# Mutating a nanobody against the ATP synthase epsilon chain

The target is the bacterial ATP synthase epsilon chain: MSKIHIKVIQPTQIRIDKEYDHVIVPGVDGDFGISFDHTPFITKIRTGVLQLFQNNICEEYAIHDGFVTVENNVIKIVCDTIERKDEIDIVRAKASKERAEKRLKSSKENINFRRAEASLKKALVRLELNSK

The starting nanobody, numbered sequentially like the target, is: QVQLVESGGGLVQPGGSLRLSCAASGSITNFNIVGWYRQAPGEQRESVASMLIDGYLMYADSVKGRFTISRDNAKNTVALQMNSLKPEDTAVYYCHAKRLLGYRSEEYWGQGTQVTVSS

This is the structural model for those sequences.
């Protein structure tokens, strides 16, 4: 049972450092798969879904731009943002939306409507990303 | 919208073979996972065979070496060749397709086709 090692490296941490049977990466030229004994290569990652398979179980991560290298049965991905589907910050996005809605409903004196509106738009974008 | 229609089920003797076919009403080449599930009475639906978008294949341990999943892009179909059938393979078999759209997914199921393995 030959496995491939994946490291997903963010500026502040190594987010994933684990072995899998098969990995599908959203490359700029299309989704591609990596298994044990894959030939070496480097390519850019597009926004999409990183799929990690072990024992017929799939882990899914949203990943946004980056680079992937494959060499000696090690996959290295360097990216700023990677989020597991069930770990997206739905709570923070909902809380940000709730705060923006309260600011819009409070007294209009001394309120910056543009700032409140911007906060609401940001929260809605986070919620829409999760709903996709 | 994609509709999936299974065919090829039936009654077969132990050791026999059947070929299931799943016709899709639209293209499934961009789906992340296509495959077959089965469900016997009183049991949970279980994955039998799957094909990933890059062609990687996964099989349940109970069917490895006996079942083969394939795809015909020209006919827009997914097939399951079932050989050396056993009574425990008796179940309703469902075609399944899944498309990943960021954090959401779209899943489509056929209505199912009965496979019965009995002498």
């Amino acid at each position: 049972m030959s496995k491939i090692h994946i490291k997903v490296i963010q500026p502040t941490q190594i987010r994933i450092d684990k072995e899998y049977d098969h990995v599908i990466v959203p490359g700029v030229d299309g989704d591609f798969g990596i298994s044990f004994d894959h030939t070496p290569f480097i390519t850019k990652i597009r926004t999409g879904v990183l799929q990690l398979f072990q024992n017929n179980i799939c882990e899914e991560y949203a990943i946004h731009d980056g680079f992937v290298t494959v060499e000696n049965n090690v996959i290295k991905i360097v990216c700023d943002t990677i989020e597991r589907k069930d770990e997206i910050d739905i709570v923070r996005a909902k809380a940000s939306k709730e705060r923006a809605e309260k600011r819009l409903k409070s007294s209009k004196e001394n309120i910056n409507f543009r700032r409140a509106e911007a906060s609401l738009k940001k929260a809605l974008v986070r919620l829409e990303l999760n709903s996709k | 919208q994609v509709q999936l229609v299974e065919s090829g089920g039936g009654l077969v003797q132990p050791g026999g073979s059947l070929r299931l076919s799943c016709a899709a009403s639209g293209s499934i080449t961009n789906f992340n996972i296509v495959g077959w599930y089965r469900q016997a009475p009183g049991e949970q639906r279980e994955s039998v065979a799957s094909m990933l978008i890059d062609g990687y294949l996964m099989y349940a341990d109970s069917v490895k070496g006996r079942f083969t999943i394939s795809r015909d892009n020209a006919k827009n179909t997914v097939a399951l060749q079932m050989n050396s059938l056993k009574p425990e393979d008796t179940a309703v078999y469902y075609c399944h397709a899944k498309r990943l759209l960021g954090y959401r997914s779209e899943e489509y199921w056929g209505q199912g086709t009965q496979v019965t393995v009995s002498s």

All the structures and outcomes described here are computed predictions, and none comes from an experiment.

## Y56Q

Is predicted binding to the target diminished in the Y56Q variant? Yes, greatly.

In the starting design, Tyr56 of the binder's CDR2 loop packs against His22 on a target strand. With glutamine there, the complex has no reliable pose. Glutamine is polar and flexible, and it may be a poor substitute for a flat ring lying against histidine. The starting sequence remains the working design.

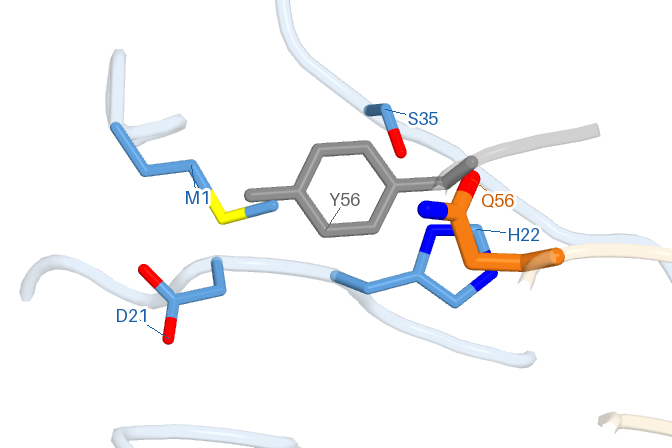
Y56Q near target Asp21 and His22, with the old side chain gray, the new one orange and target residues blue. Here and below, any dashes link polar atoms that lie close in one sampled model; the text counts only contacts that most of the models share.

## L52W

What would you expect L52W to do to the strength of binding, if anything? It probably weakens it severely, according to the prediction.

Leu52, also in CDR2, rests on the target's Ile24 and Phe53, a hydrophobic patch on its strands. The tryptophan variant cannot be placed with confidence. Tryptophan is hydrophobic too, so the likely trouble is fitting its large, rigid rings into the space a leucine fills. Leucine stays.

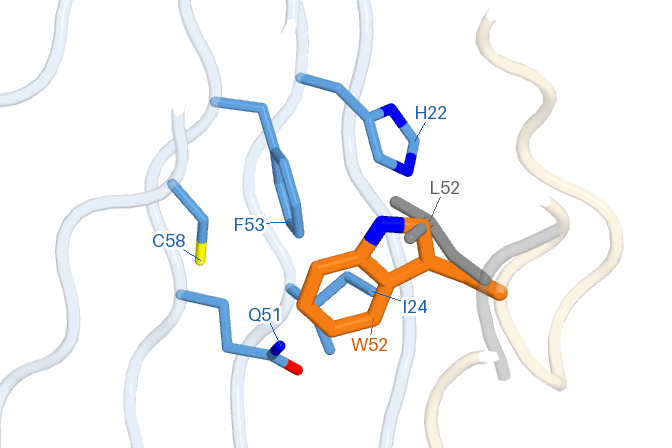
L52W laid onto the earlier design's pose, near target His22, Ile24 and Phe53.

## L52M

How does L52M change affinity for the target? It raises the predicted affinity.

Methionine keeps both of leucine's contacts, with target Ile24 and Phe53. Around it, binder Asn32 in CDR1 gains a hydrogen bond to target Asp31 and binder Tyr56 now also packs on target Phe53, while binder Ile53 loses its contact with target Ile24. A slender, flexible side chain may cover the patch while letting its neighbors settle, as tryptophan presumably cannot. L52M enters the working design.

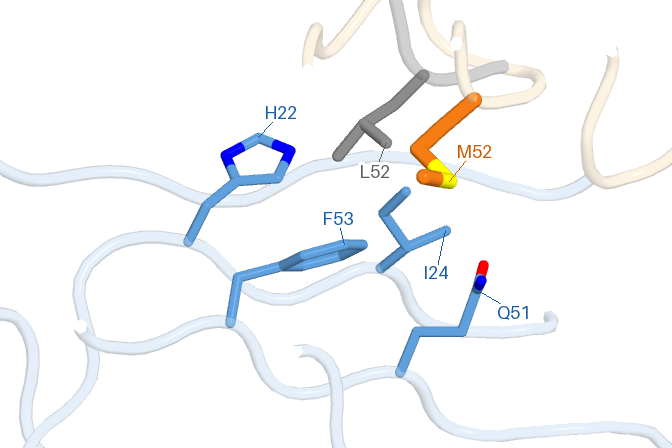
L52M beside target Ile24, Gln51 and Phe53.

## M58S

Is modelled binding diminished in the M58S variant? Yes, sharply.

Met58 in CDR2 lies against target Phe53, Asn56 and Ile57. Serine leaves the binder without a dependable pose. Short and polar, it probably cannot reach across these residues or cover their nonpolar surfaces. The working design keeps Met58.

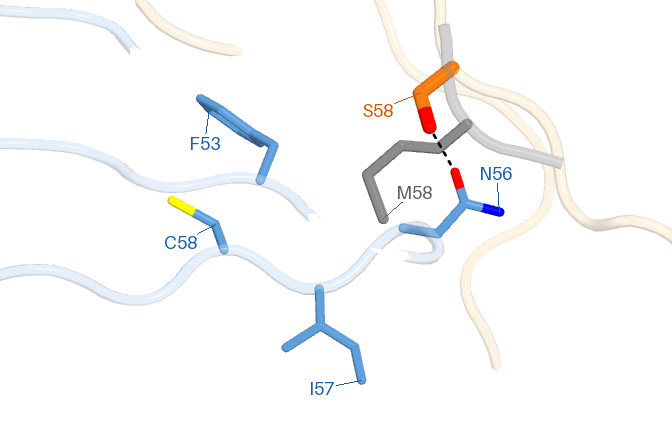
M58S near target Phe53, Asn56 and Ile57.

## Y56F

What would you expect from Y56F? The prediction is much weaker binding.

Binder Tyr56 now packs on both His22 and Phe53 of the target. Phenylalanine preserves the ring, yet no convincing pose emerges. Since glutamine also fares badly, the position seems to need both the ring and its hydroxyl, although the contacts show no hydrogen bond that would explain the hydroxyl's role. Tyrosine is retained.

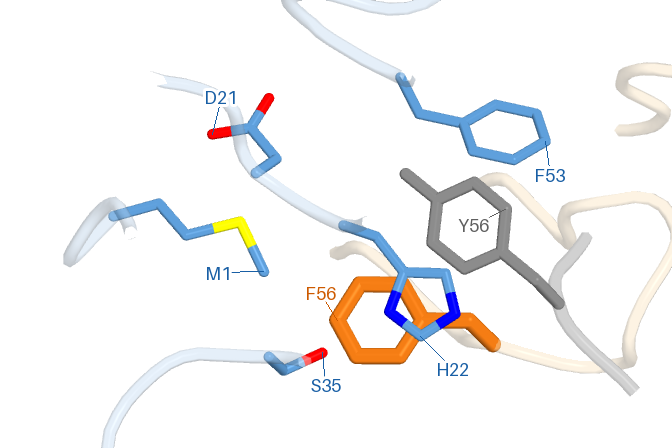
Y56F near target Asp21, His22 and Phe53.

## G102D

How does G102D change affinity? The computed affinity falls steeply.

Gly102, in the binder's CDR3 loop, only grazes target Gly48, Val49 and Ala62. With aspartate, the binding position becomes uncertain. These strand residues have no side chains able to pair with a charge, so aspartate may give up water and get nothing in return. The mutation is dropped.

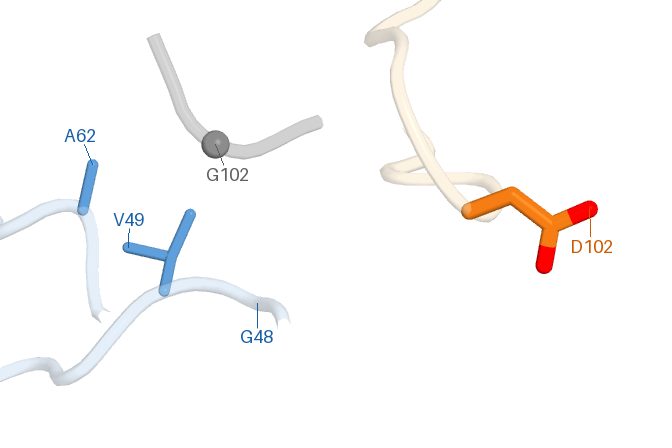
G102D laid onto the earlier design's pose, facing target Gly48, Val49 and Ala62.

## G102N

Is binding diminished in the G102N variant? Yes, it is predicted to be far weaker.

Asparagine resembles aspartate without the charge, and it too replaces glycine's light touch on the target with no trustworthy pose. Charge alone therefore seems not to be the problem. Polarity or size could be. The working design is unchanged.

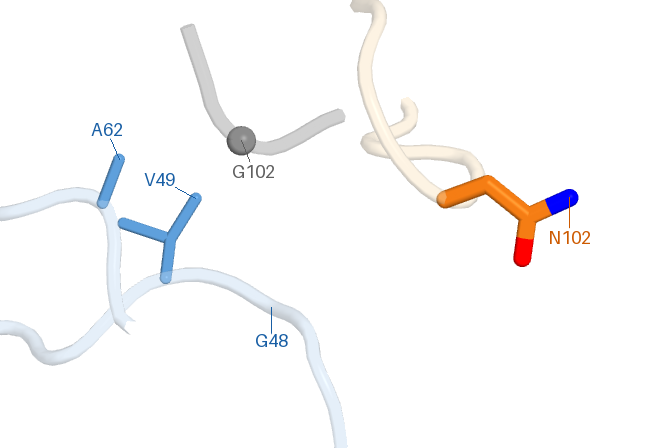
G102N laid onto the earlier design's pose, by target Gly48, Val49 and Ala62.

## G102S

What would you expect G102S to do, if anything? It probably weakens binding a great deal in the model.

Even serine, the smallest polar side chain, yields no settled pose where glycine brushes target Gly48, Val49 and Ala62. All three substitutions offer polar groups to a nonpolar spot, which may be their shared drawback. They could also alter the shape of the loop. G102S is set aside.

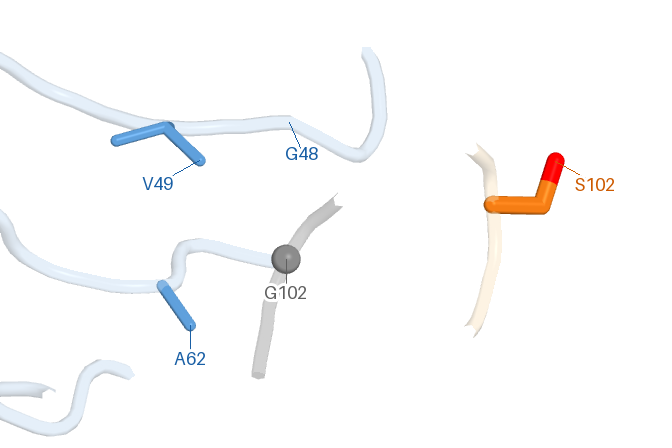
G102S laid onto the earlier design's pose, next to target Gly48, Val49 and Ala62.

## S105V

How does S105V change affinity for the target? It lowers the predicted affinity markedly.

Ser105 in CDR3 makes only slight contact with Lys85, on a target helix. The valine variant docks differently, with Val105 packing on target Ser107, Lys108, Glu109 and Phe113 and forming a backbone-to-backbone hydrogen bond with Lys108. These contacts belong to another pose, so they do not add to the original interface. A nonpolar side chain may suit the lysine's surroundings less well than a hydroxyl. Serine stays.

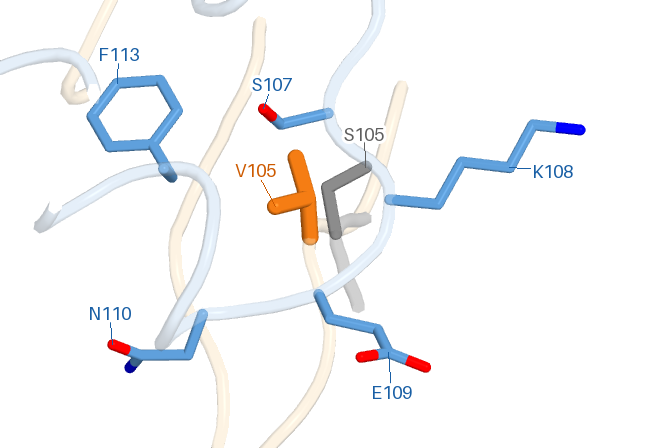
S105V with the old binder laid onto the new pose, near target Ser107, Lys108, Glu109 and Phe113.

## Y103R

Is predicted binding diminished in the Y103R variant? Yes, it is diminished.

Tyr103 in CDR3 packs on target Ala62, Glu83 and Ile88. With arginine the pose changes, and the new residue instead lies against target Asp86 and hydrogen-bonds to its backbone. A flexible, charged side chain probably cannot reproduce the ring's broad packing surface. The working design keeps Tyr103.

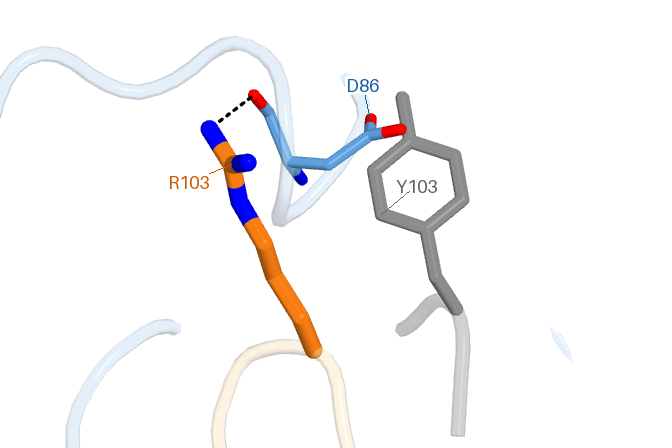
Y103R with the old binder laid onto the new pose, beside target Asp86.

## Y103L

What would you expect Y103L to do to binding strength? A large loss is predicted.

Leucine might seem a fair partner for target Ala62 and Ile88, but tyrosine's packing there gives way to an unresolved pose. Taken with arginine, this suggests that neither length nor hydrophobicity is enough, and that the flat ring, its hydroxyl or both matter. Y103L is not carried forward.

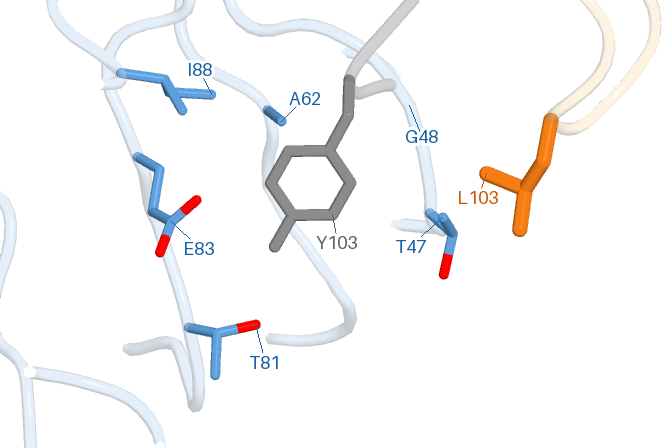
Y103L laid onto the earlier design's pose, near target Ala62, Glu83 and Ile88.

## G102P

How does G102P change affinity? It raises the computed affinity substantially.

Where glycine only skims the surface, proline packs on target Gly48. Its CDR3 neighbors gain as well: the Leu101 backbone and Ser105 each hydrogen-bond to target Lys85, and Tyr103 packs on His64 in a target loop.

Unlike aspartate, asparagine and serine, proline has a nonpolar side chain, and its ring restricts the backbone. It may both suit this surface and hold CDR3 in a useful shape. G102P joins L52M in the working design.

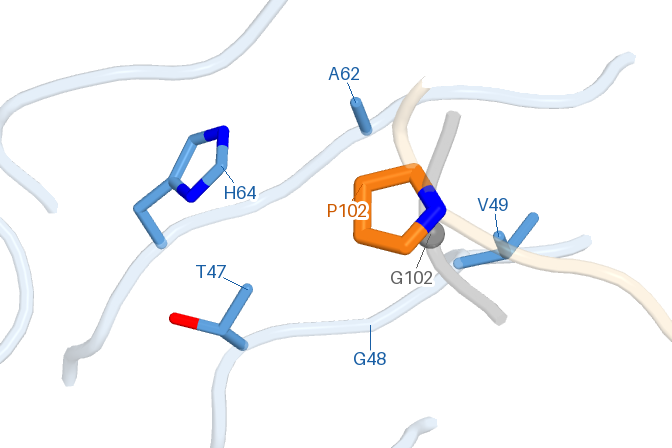
G102P beside target Gly48, Val49, Ala62 and His64.

## L100V

Is modelled binding diminished in the L100V variant? Yes, heavily.

Leu100 in CDR3 spans Val49, Gln51 and Glu60 on the target's strands. Valine keeps Val49 and touches Lys85, but loses Gln51 and Glu60. One carbon shorter and branched closer to the backbone, it probably lacks the reach this position needs. Leucine is retained.

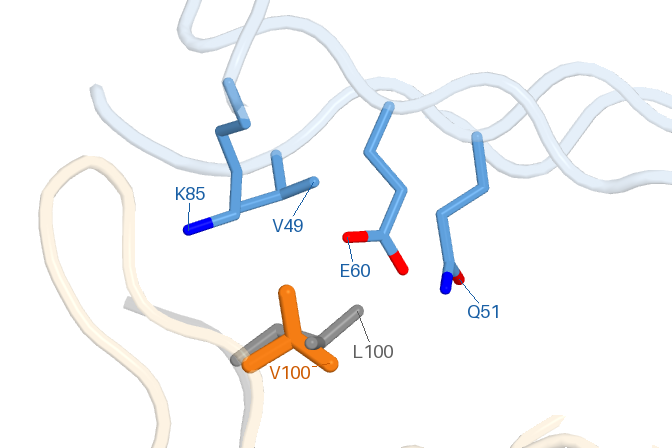
L100V among target Val49, Gln51, Glu60 and Lys85.

## Y59N

What would you expect Y59N to do, if anything? Probably nothing, as predicted binding is about the same.

Tyr59 in CDR2 hydrogen-bonds to target Asn56 through its backbone, and asparagine keeps that bond. A contact made by the main chain can survive a very different side chain, which likely explains the tolerance. With no clear gain, the working design keeps tyrosine.

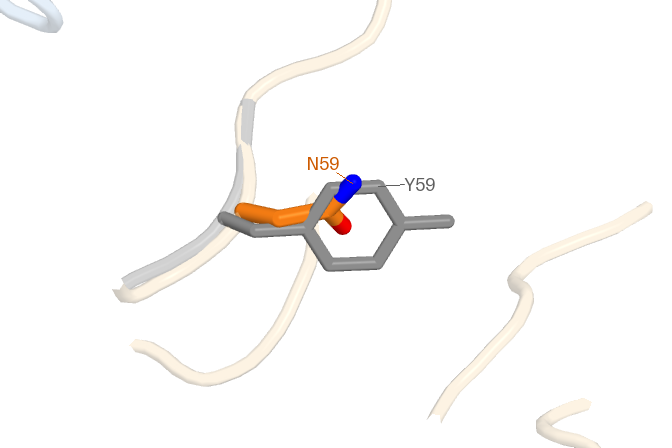
Y59N, with no target residue close enough to be drawn.

## S105T

How does S105T change affinity for the target? It leaves the predicted affinity roughly unchanged.

Binder Ser105 now hydrogen-bonds to target Lys85. Threonine loses that bond and only brushes target Glu60 and Lys85, so the bond appears dispensable. Threonine has valine's shape but keeps a hydroxyl, hinting that polarity helps here, though valine was tried before Pro102 was present. Serine stays.

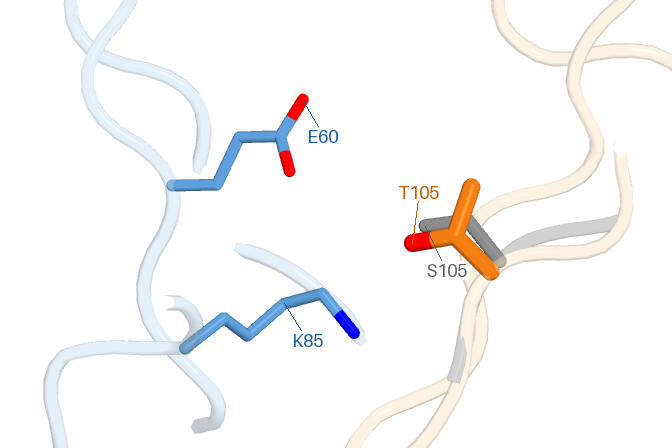
S105T near target Glu60 and Lys85.

## What this target wants from a binder

The best design carries L52M and G102P, and is predicted to bind far better than the starting nanobody, with a confidently modelled interface.

Its sequence is: QVQLVESGGGLVQPGGSLRLSCAASGSITNFNIVGWYRQAPGEQRESVASMMIDGYLMYADSVKGRFTISRDNAKNTVALQMNSLKPEDTAVYYCHAKRLLPYRSEEYWGQGTQVTVSS

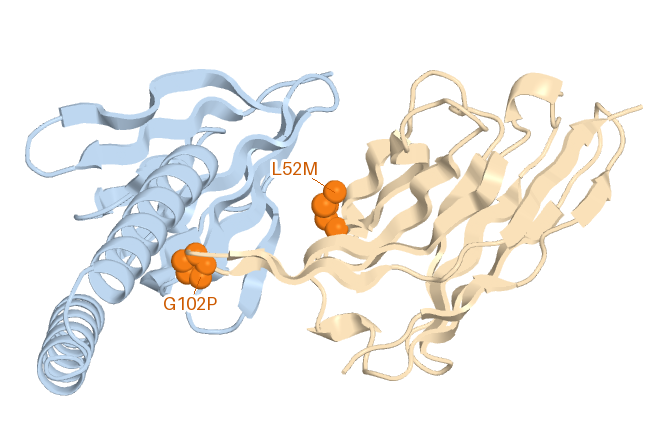
The whole final complex, with the target pale blue, the binder pale orange and the side chains changed by L52M and G102P as orange spheres.

In CDR2, the predictions favor flexible, hydrophobic methionines at positions 52 and 58, which between them cover target Ile24, Phe53 and Ile57. They also favor a complete tyrosine at 56, against target His22 and Phe53. Hydrogen bonds from binder Asn32 to target Asp31 and from binder Asp54 to target His22 accompany this packing, though neither position was varied.

In CDR3, they favor leucine's reach at 100, a rigid nonpolar proline at 102 against target Gly48, and tyrosine at 103, which in the final design packs on target His64 and Ile88 and hydrogen-bonds to His64. Binder position 105 accepts serine or threonine, and position 59, which binds through its backbone, accepts asparagine as well as tyrosine.

The predictions disfavor a bulky ring at 52, shorter side chains at 58 or 100, polar ones at 102, valine at 105, and every replacement tried for Tyr56 or Tyr103, even one as slight as removing the hydroxyl of Tyr56.